# Editing a minibinder against FMN reductase RutF

The surface this binder covers on FMN reductase (NADH) RutF, from Pseudomonadota, is made of short loops, the strands beside them and a little helix. The binder, a 65-residue miniprotein, lays its first two helices across it. All structures and effects on binding here are computed estimates that no experiment has checked.

Target sequence: MQLAQCETTSQFSAPVIREDYRDAMARLAAAVNIITTDGPSGRAGFTATAVCSVTDEPPTLLVCLNRSASAHPIVTANGQLCVNTLAGAQRDLSNLFGGKTPMAERFAAAQWSTGVTGSPLLDGATVSFDCRISHSASVGTHDILYCEVLAVYRRDSSDALVYFGRNYHGLSSS

Starting binder: QLSREEKLERLIAMAKRVLRRLRKRAEDSGSAREERLAQYAYTLKQNNAKKLGLTEEEFVEAIEA

In silico complex, binder last:
Amino acid sequence: MQLAQCETTSQFSAPVIREDYRDAMARLAAAVNIITTDGPSGRAGFTATAVCSVTDEPPTLLVCLNRSASAHPIVTANGQLCVNTLAGAQRDLSNLFGGKTPMAERFAAAQWSTGVTGSPLLDGATVSFDCRISHSASVGTHDILYCEVLAVYRRDSSDALVYFGRNYHGLSSS
Amino acid sequence: QLSREEKLERLIAMAKRVLRRLRKRAEDSGSAREERLAQYAYTLKQNNAKKLGLTEEEFVEAIEA
Repeated sequence: MQLAQCETTSQFSAPVIREDYRDAMARLAAAVNIITTDGPSGRAGFTATAVCSVTDEPPTLLVCLNRSASAHPIVTANGQLCVNTLAGAQRDLSNLFGGKTPMAERFAAAQWSTGVTGSPLLDGATVSFDCRISHSASVGTHDILYCEVLAVYRRDSSDALVYFGRNYHGLSSS
Repeated sequence: QLSREEKLERLIAMAKRVLRRLRKRAEDSGSAREERLAQYAYTLKQNNAKKLGLTEEEFVEAIEA
């Protein structure tokens, strides 16, 4: 009996390896955000691009957060967060919150006000979404945090900081 | 490394600041939207207090003090 399927390209499109996935994701242009929280478990903040609108009824976004990140236990215990979408001039702040600088030094590098949840609102951000965490799901190393947006704070003019090709790019509305 | 008591102190202090501001905005505006925001903020702080072992009555008394 002839085994025709052995002579065709049998299935062996290799699973996507981590390096190829990361390289491909670097081409997915994304707005840069600083996620902040404050509450009974303390104040924390970190840079993120894994933010997406889910629905507008009720207004809901998601944030993906590595369970090993120092901010994770603080964010999840507080149960609230603010998504601060960065303006084009805020790339240095993005690097600061994306690195290993202690939290107090990170927060000292900018001006903040307090949102309806108590979470820090970044002065100068293009927009801030102040949220409560409604629930979450775990996938691999990360939690997907579903966040109901309670208040929005935005500048009159808008520009954006975009991450693409492993570089920062400023985008103006005009 | 915060103790339960320290977490409660932080929670109550923040709740007083935030809820006082939002309640005043709701009163001044008469807006149903502002009242809903104040209620959402209250529920968030009350849920945090519950996780730390306070009853709703104890939470109300703490933020009213």

Edits always refer to the binder, and only a predicted improvement replaces the running best.

## Design 1

If N to Q at position 48 were made, would predicted binding suffer? No, it would improve.

On helix 2, N48 rests against target P40 and hydrogen-bonds to the backbone of target N78. Q48 gives up the packing, keeps that bond and adds one to target Q80, as does binder K45. The longer amide probably reaches a second partner more easily. The edit is carried forward.

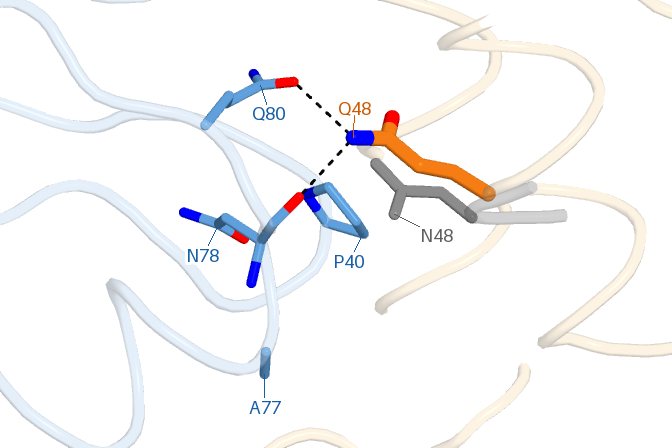
N to Q at position 48, with the old side chain gray, the new one orange and target P40, N78 and Q80 blue. These views use one predicted model apiece and draw its polar contacts as dashes; the text follows the consensus of the predictions, so the two can differ.

## Design 2

Are L to Y at position 2 and M to Q at position 14 expected to increase affinity? Yes, an increase is expected.

Loop residue 2 lies against target S41 either way. On helix 1, M14 packs against target D38, G39 and G118, whereas Q14 hydrogen-bonds to the D38 and G118 backbones. Binder R10 gains a bond to the target P40 backbone. An amide suits exposed backbone, but neither edit can take sole credit. Both are kept.

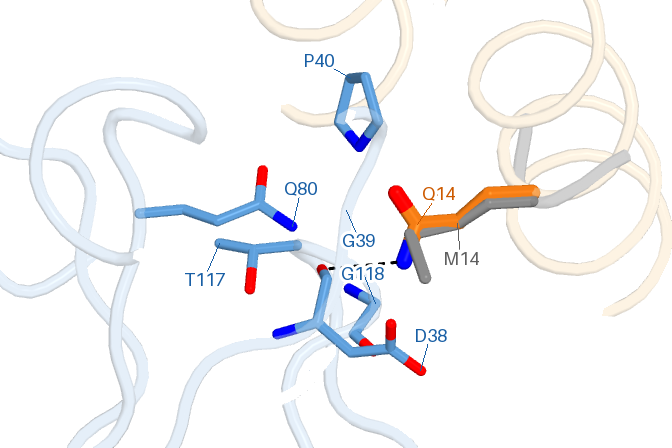
M to Q at position 14, near target D38, G39 and G118.

## Design 3

Do K to R at position 7 and A to Y at position 41 tend to improve or spoil predicted binding? They spoil it badly.

K7 lies against target P40, and A41 grazes target V116. The edited binder cannot be placed reliably, so crowding by the larger side chains is only a guess.

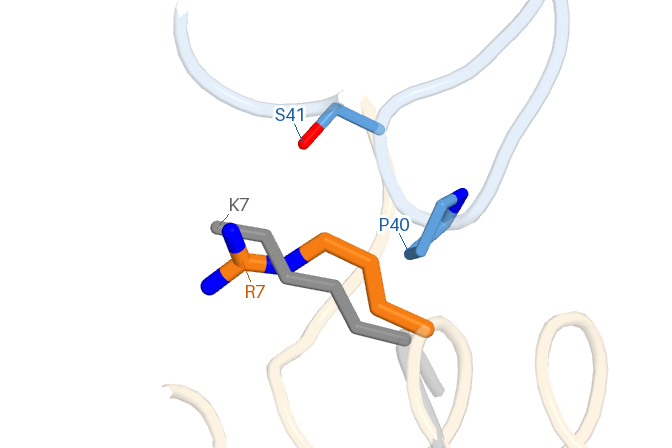
K to R at position 7, near target P40 and S41.

## Design 4

After N to E at position 47 and E to A at position 61, is the binder predicted to bind more or less avidly? Apparently neither.

Neither original residue holds a steady contact. E47 only brushes target R132, and A61, on helix 3, stays clear. Binder R10 loses its salt bridge to target D38 without an evident net cost.

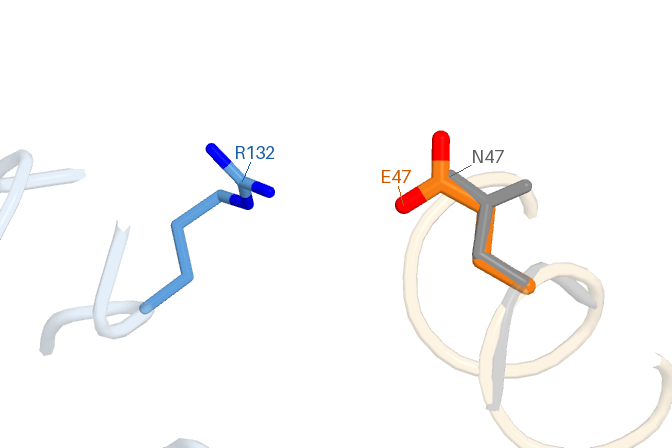
N to E at position 47, near target R132.

## Design 5

True or false: K to S at position 7, V to N at position 18, L to V at position 37 and L to I at position 44 would cost predicted binding. True, much is lost.

The original side chains rest on target P40, V116 and T117. No dependable pose emerges for the variant. Shorter, more polar or differently branched replacements may cover these residues poorly, but their effects cannot be separated.

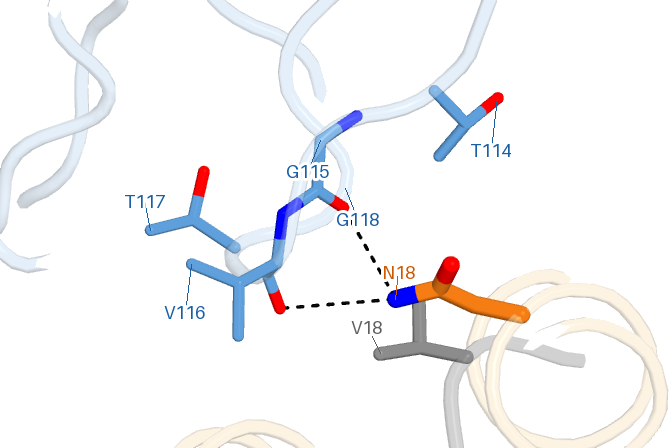
V to N at position 18, near target V116 and its neighbors.

## Design 6

Is modeled binding enhanced by Q to L at position 46? No, it is essentially unaltered.

Neither side chain engages the target from this spot on helix 2. Binder V18 and L37 lose their packing on target V116, with little apparent consequence.

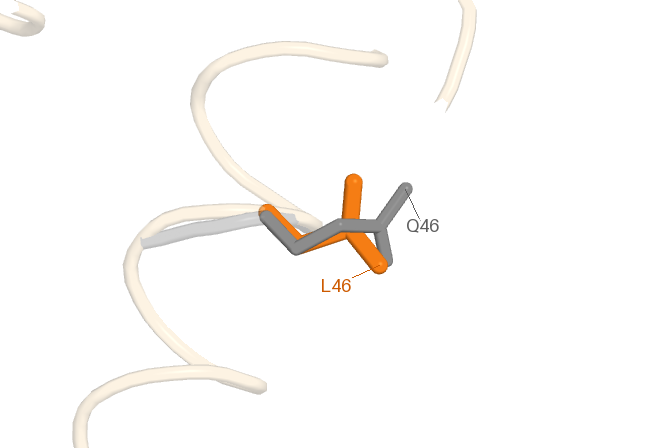
Q to L at position 46, with no target residue close enough to draw.

## Design 7

If L to M at position 37 and L to I at position 44 were made, would predicted binding suffer? Yes, it would.

M37 still meets target V116. I44 keeps target T117 and adds L150, while binder V18 slips off target V116. Isoleucine branches close to the backbone and may shift how helix 2 sits, though the contacts do not clearly explain the decline.

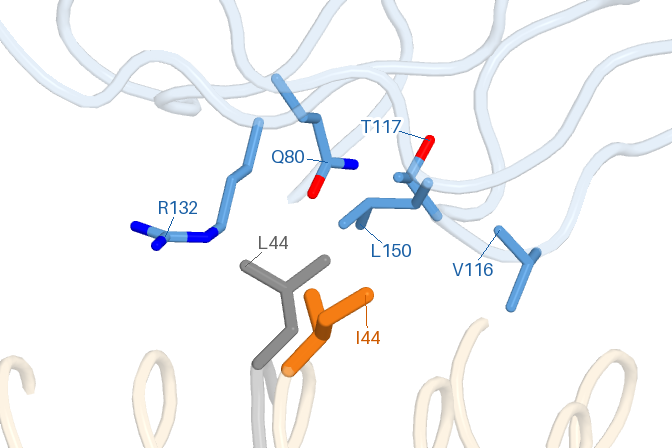
L to I at position 44, near target T117 and L150.

## Design 8

Are Y to F at position 2, V to I at position 18, K to F at position 45 and A to L at position 62 expected to increase affinity? No; a decrease is expected.

F2 retains target S41, I18 spreads from target V116 onto T114 and G118, and position 62 stays out of contact. F45 still touches target T117 but cannot make lysine's hydrogen bonds to its backbone or to target Q80. Binder Q14 also loses target G118. The missing polar contacts may outweigh the added packing.

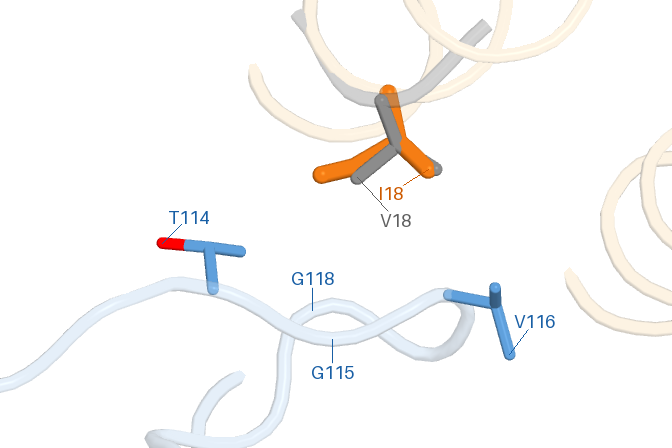
V to I at position 18, near target T114, V116 and G118.

## Design 9

Does L to K at position 37 tend to improve or spoil predicted binding? It seems to do neither.

Both side chains lie against target V116, lysine presumably using its hydrocarbon stem. The salt bridge from binder R10 to target D38 again disappears without a clear penalty.

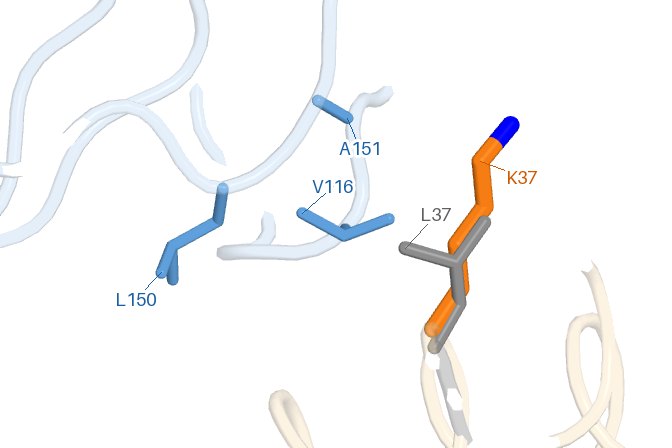
L to K at position 37, near target V116 and L150.

## Design 10

After K to R at position 7 and L to I at position 44, is the binder predicted to bind more or less avidly? Far less avidly.

R7 keeps lysine's contact with target P40, but I44 trades target T117 for L150, and binder V18 loses target V116. Helix 2 may be sitting differently. Both edits have appeared in earlier setbacks, never alone, so the blame stays unassigned.

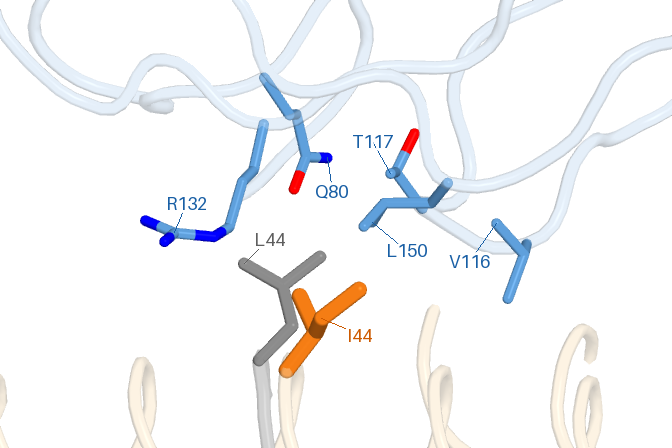
L to I at position 44, near target V116, T117 and L150.

## Design 11

True or false: A to V at position 41 and K to N at position 45 would cost predicted binding. True, and the loss is large.

V41 grazes target V116 as alanine does. N45, probably too short, loses lysine's hold on target Q80 and T117. Binder L37 and L44 leave target V116 and T117, respectively. New hydrogen bonds from binder Y40 to target R132 and E148 apparently cannot compensate.

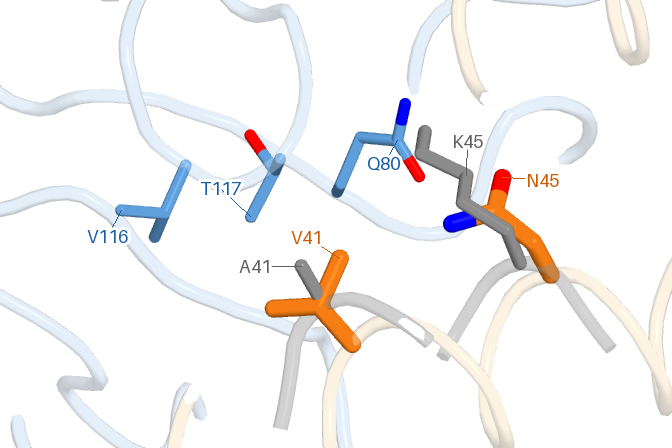
K to N at position 45 and A to V at position 41, near target Q80, V116 and T117.

## Design 12

Is modeled binding enhanced by Q to I at position 14? No, it is about the same.

I14 replaces the backbone hydrogen bonds to target D38 and G118 with packing on D38 and G39. Binder R10 and K45 each lose a hydrogen bond, while binder R10 and L52 gain packing on target G42 and P40, respectively. Nonpolar contact seems able to substitute here, so the amide is not essential.

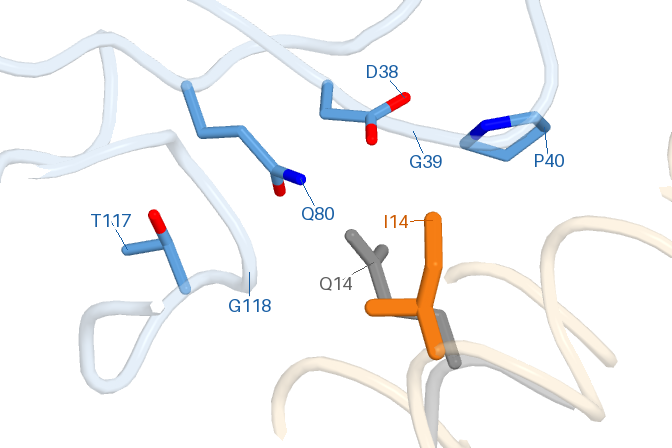
Q to I at position 14, near target D38, G39 and G118.

## Design 13

If R to K at position 21, R to F at position 23, R to E at position 25 and T to E at position 43 were made, would predicted binding suffer? No, it would improve.

K21 gives up arginine's bond to the target T114 backbone, and positions 23 and 25 remain out of contact. Unlike threonine, E43 engages the target, forming a salt bridge with R132. Binder Y2, K7 and L37 add packing on target G42, S41 and L150, respectively. The charge pair is a plausible cause, though it is not tested alone. All four edits are carried forward.

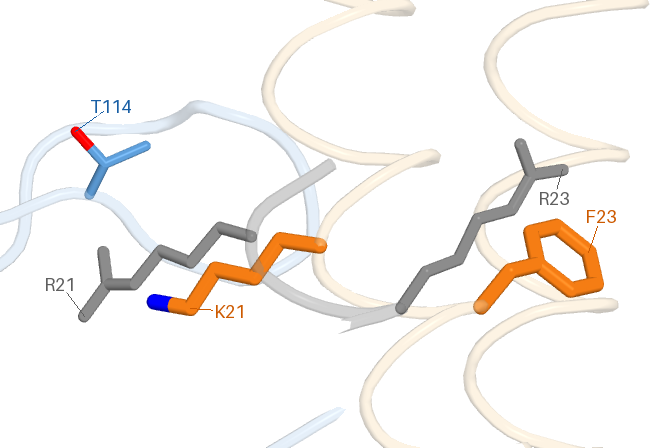
R to K at position 21 and R to F at position 23, with target T114.

## Design 14

Is L to K at position 37 expected to increase the affinity of the new running best? No change is expected.

L37 now touches target V116 and L150. K37 keeps only V116, which suggests that the L150 contact adds little.

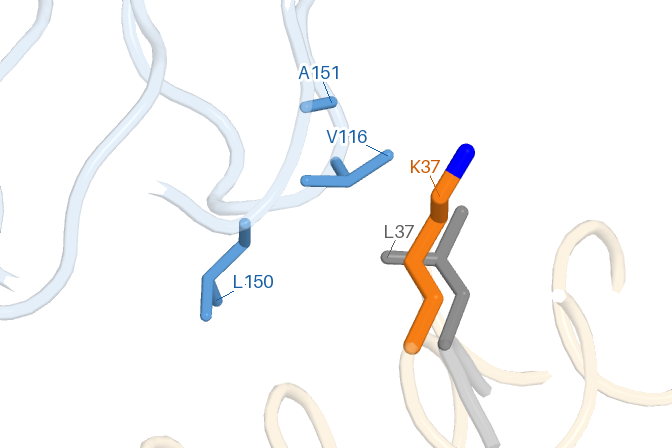
L to K at position 37, beside target V116 and L150.

## Design 15

Do R to S at position 10, Q to K at position 14, V to M at position 18 and L to I at position 22 tend to improve or spoil predicted binding? They spoil it severely.

These helix 1 residues face target D38 to P40 and T114 to G118. Serine is too short to reproduce the salt bridge and backbone bonds of R10, which may matter. With four edits and no trustworthy pose, the cause remains open.

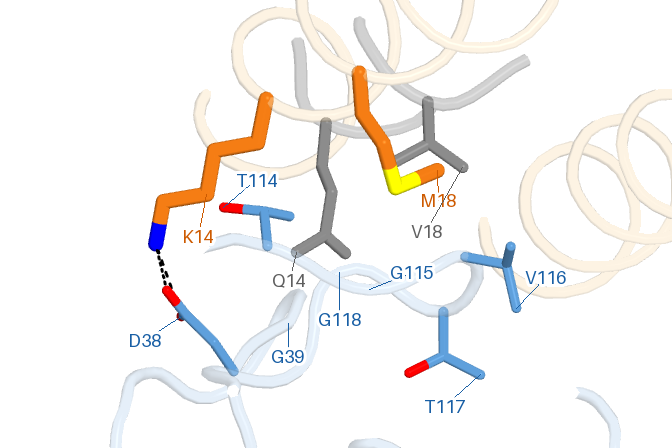
V to M at position 18 and Q to K at position 14, near target D38, V116 and G118.

## Design 16

After L to Y at position 52, is the binder predicted to bind more or less avidly? Less avidly, it seems.

Both helix 2 side chains only skim target P40. Binder Q14 gains a bond to target Q80, but binder E43 loses its salt bridge, and binder Y2 and L37 lose target G42 and L150, respectively. The bulky ring may nudge the binder out of position.

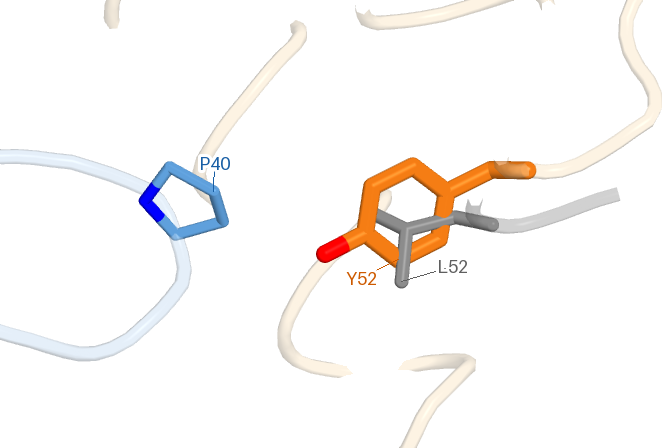
L to Y at position 52, near target P40.

## Design 17

True or false: E to A at position 34 would cost predicted binding. False; binding is retained.

Neither residue has a lasting target contact from this part of helix 2, so the charge appears dispensable.

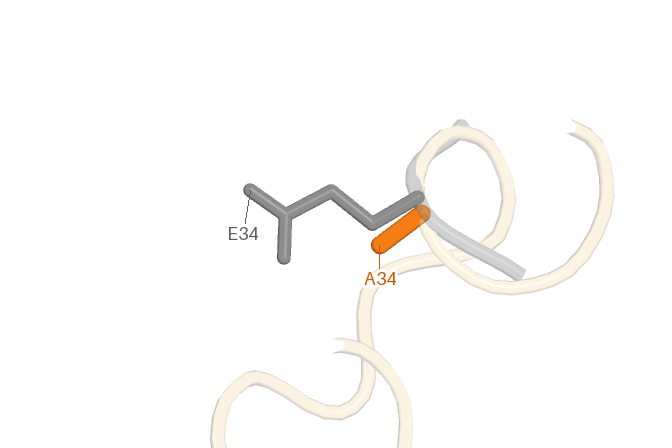
E to A at position 34, with no target residue close enough to draw.

## Design 18

Is modeled binding enhanced by E to A at position 61 alone? No, it is essentially unaltered.

This helix 3 position makes no steady contact before or after, which fits the neutral result.

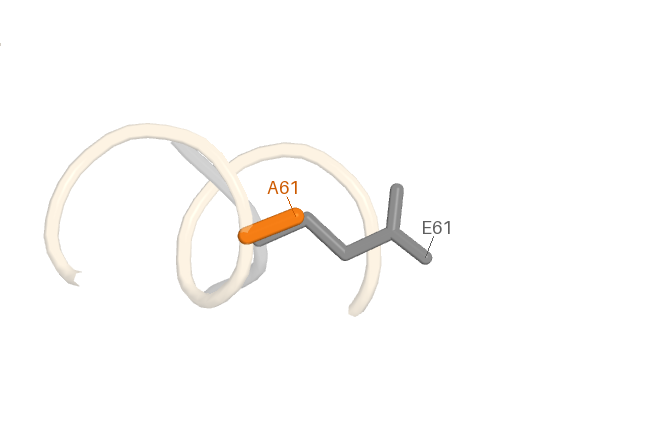
E to A at position 61, with no target residue near enough to show.

## What this target wants

Design 13 is the overall best and includes the edits of designs 1 and 2. It has a confidently modeled interface and is predicted to bind far better than the start.

Final binder: QYSREEKLERLIAQAKRVLRKLFKEAEDSGSAREERLAQYAYELKQNQAKKLGLTEEEFVEAIEA

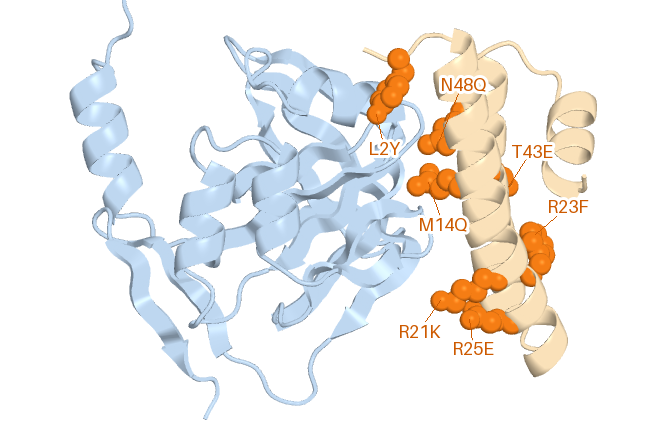
The final complex, with the target pale blue, the binder pale orange and side chains that differ from the start as orange spheres.

The predictions favor long polar side chains on binder helix 2: Q48 for target N78 and Q80, K45 for target Q80 and the T117 backbone, and probably E43 for target R132. Nonpolar packing accompanies them, with binder L44 on target T117, binder Y40 on target L150, and binder L22 and L37 on target V116. Position 37 also accepts lysine.

The target loop from G39 to G42 is covered by binder Y2, K7, R10 and L11. R10 bonds to its backbone, although the salt bridge to target D38 can lapse without clear harm. Binder position 14 accepts either glutamine or isoleucine.

The predictions argue against tyrosine at binder position 52. They also discourage replacing binder K7, A41, L44 or K45, though those changes are tested only in combination. Edits at noncontacting binder positions 34, 46 and 61 bring no predicted gain.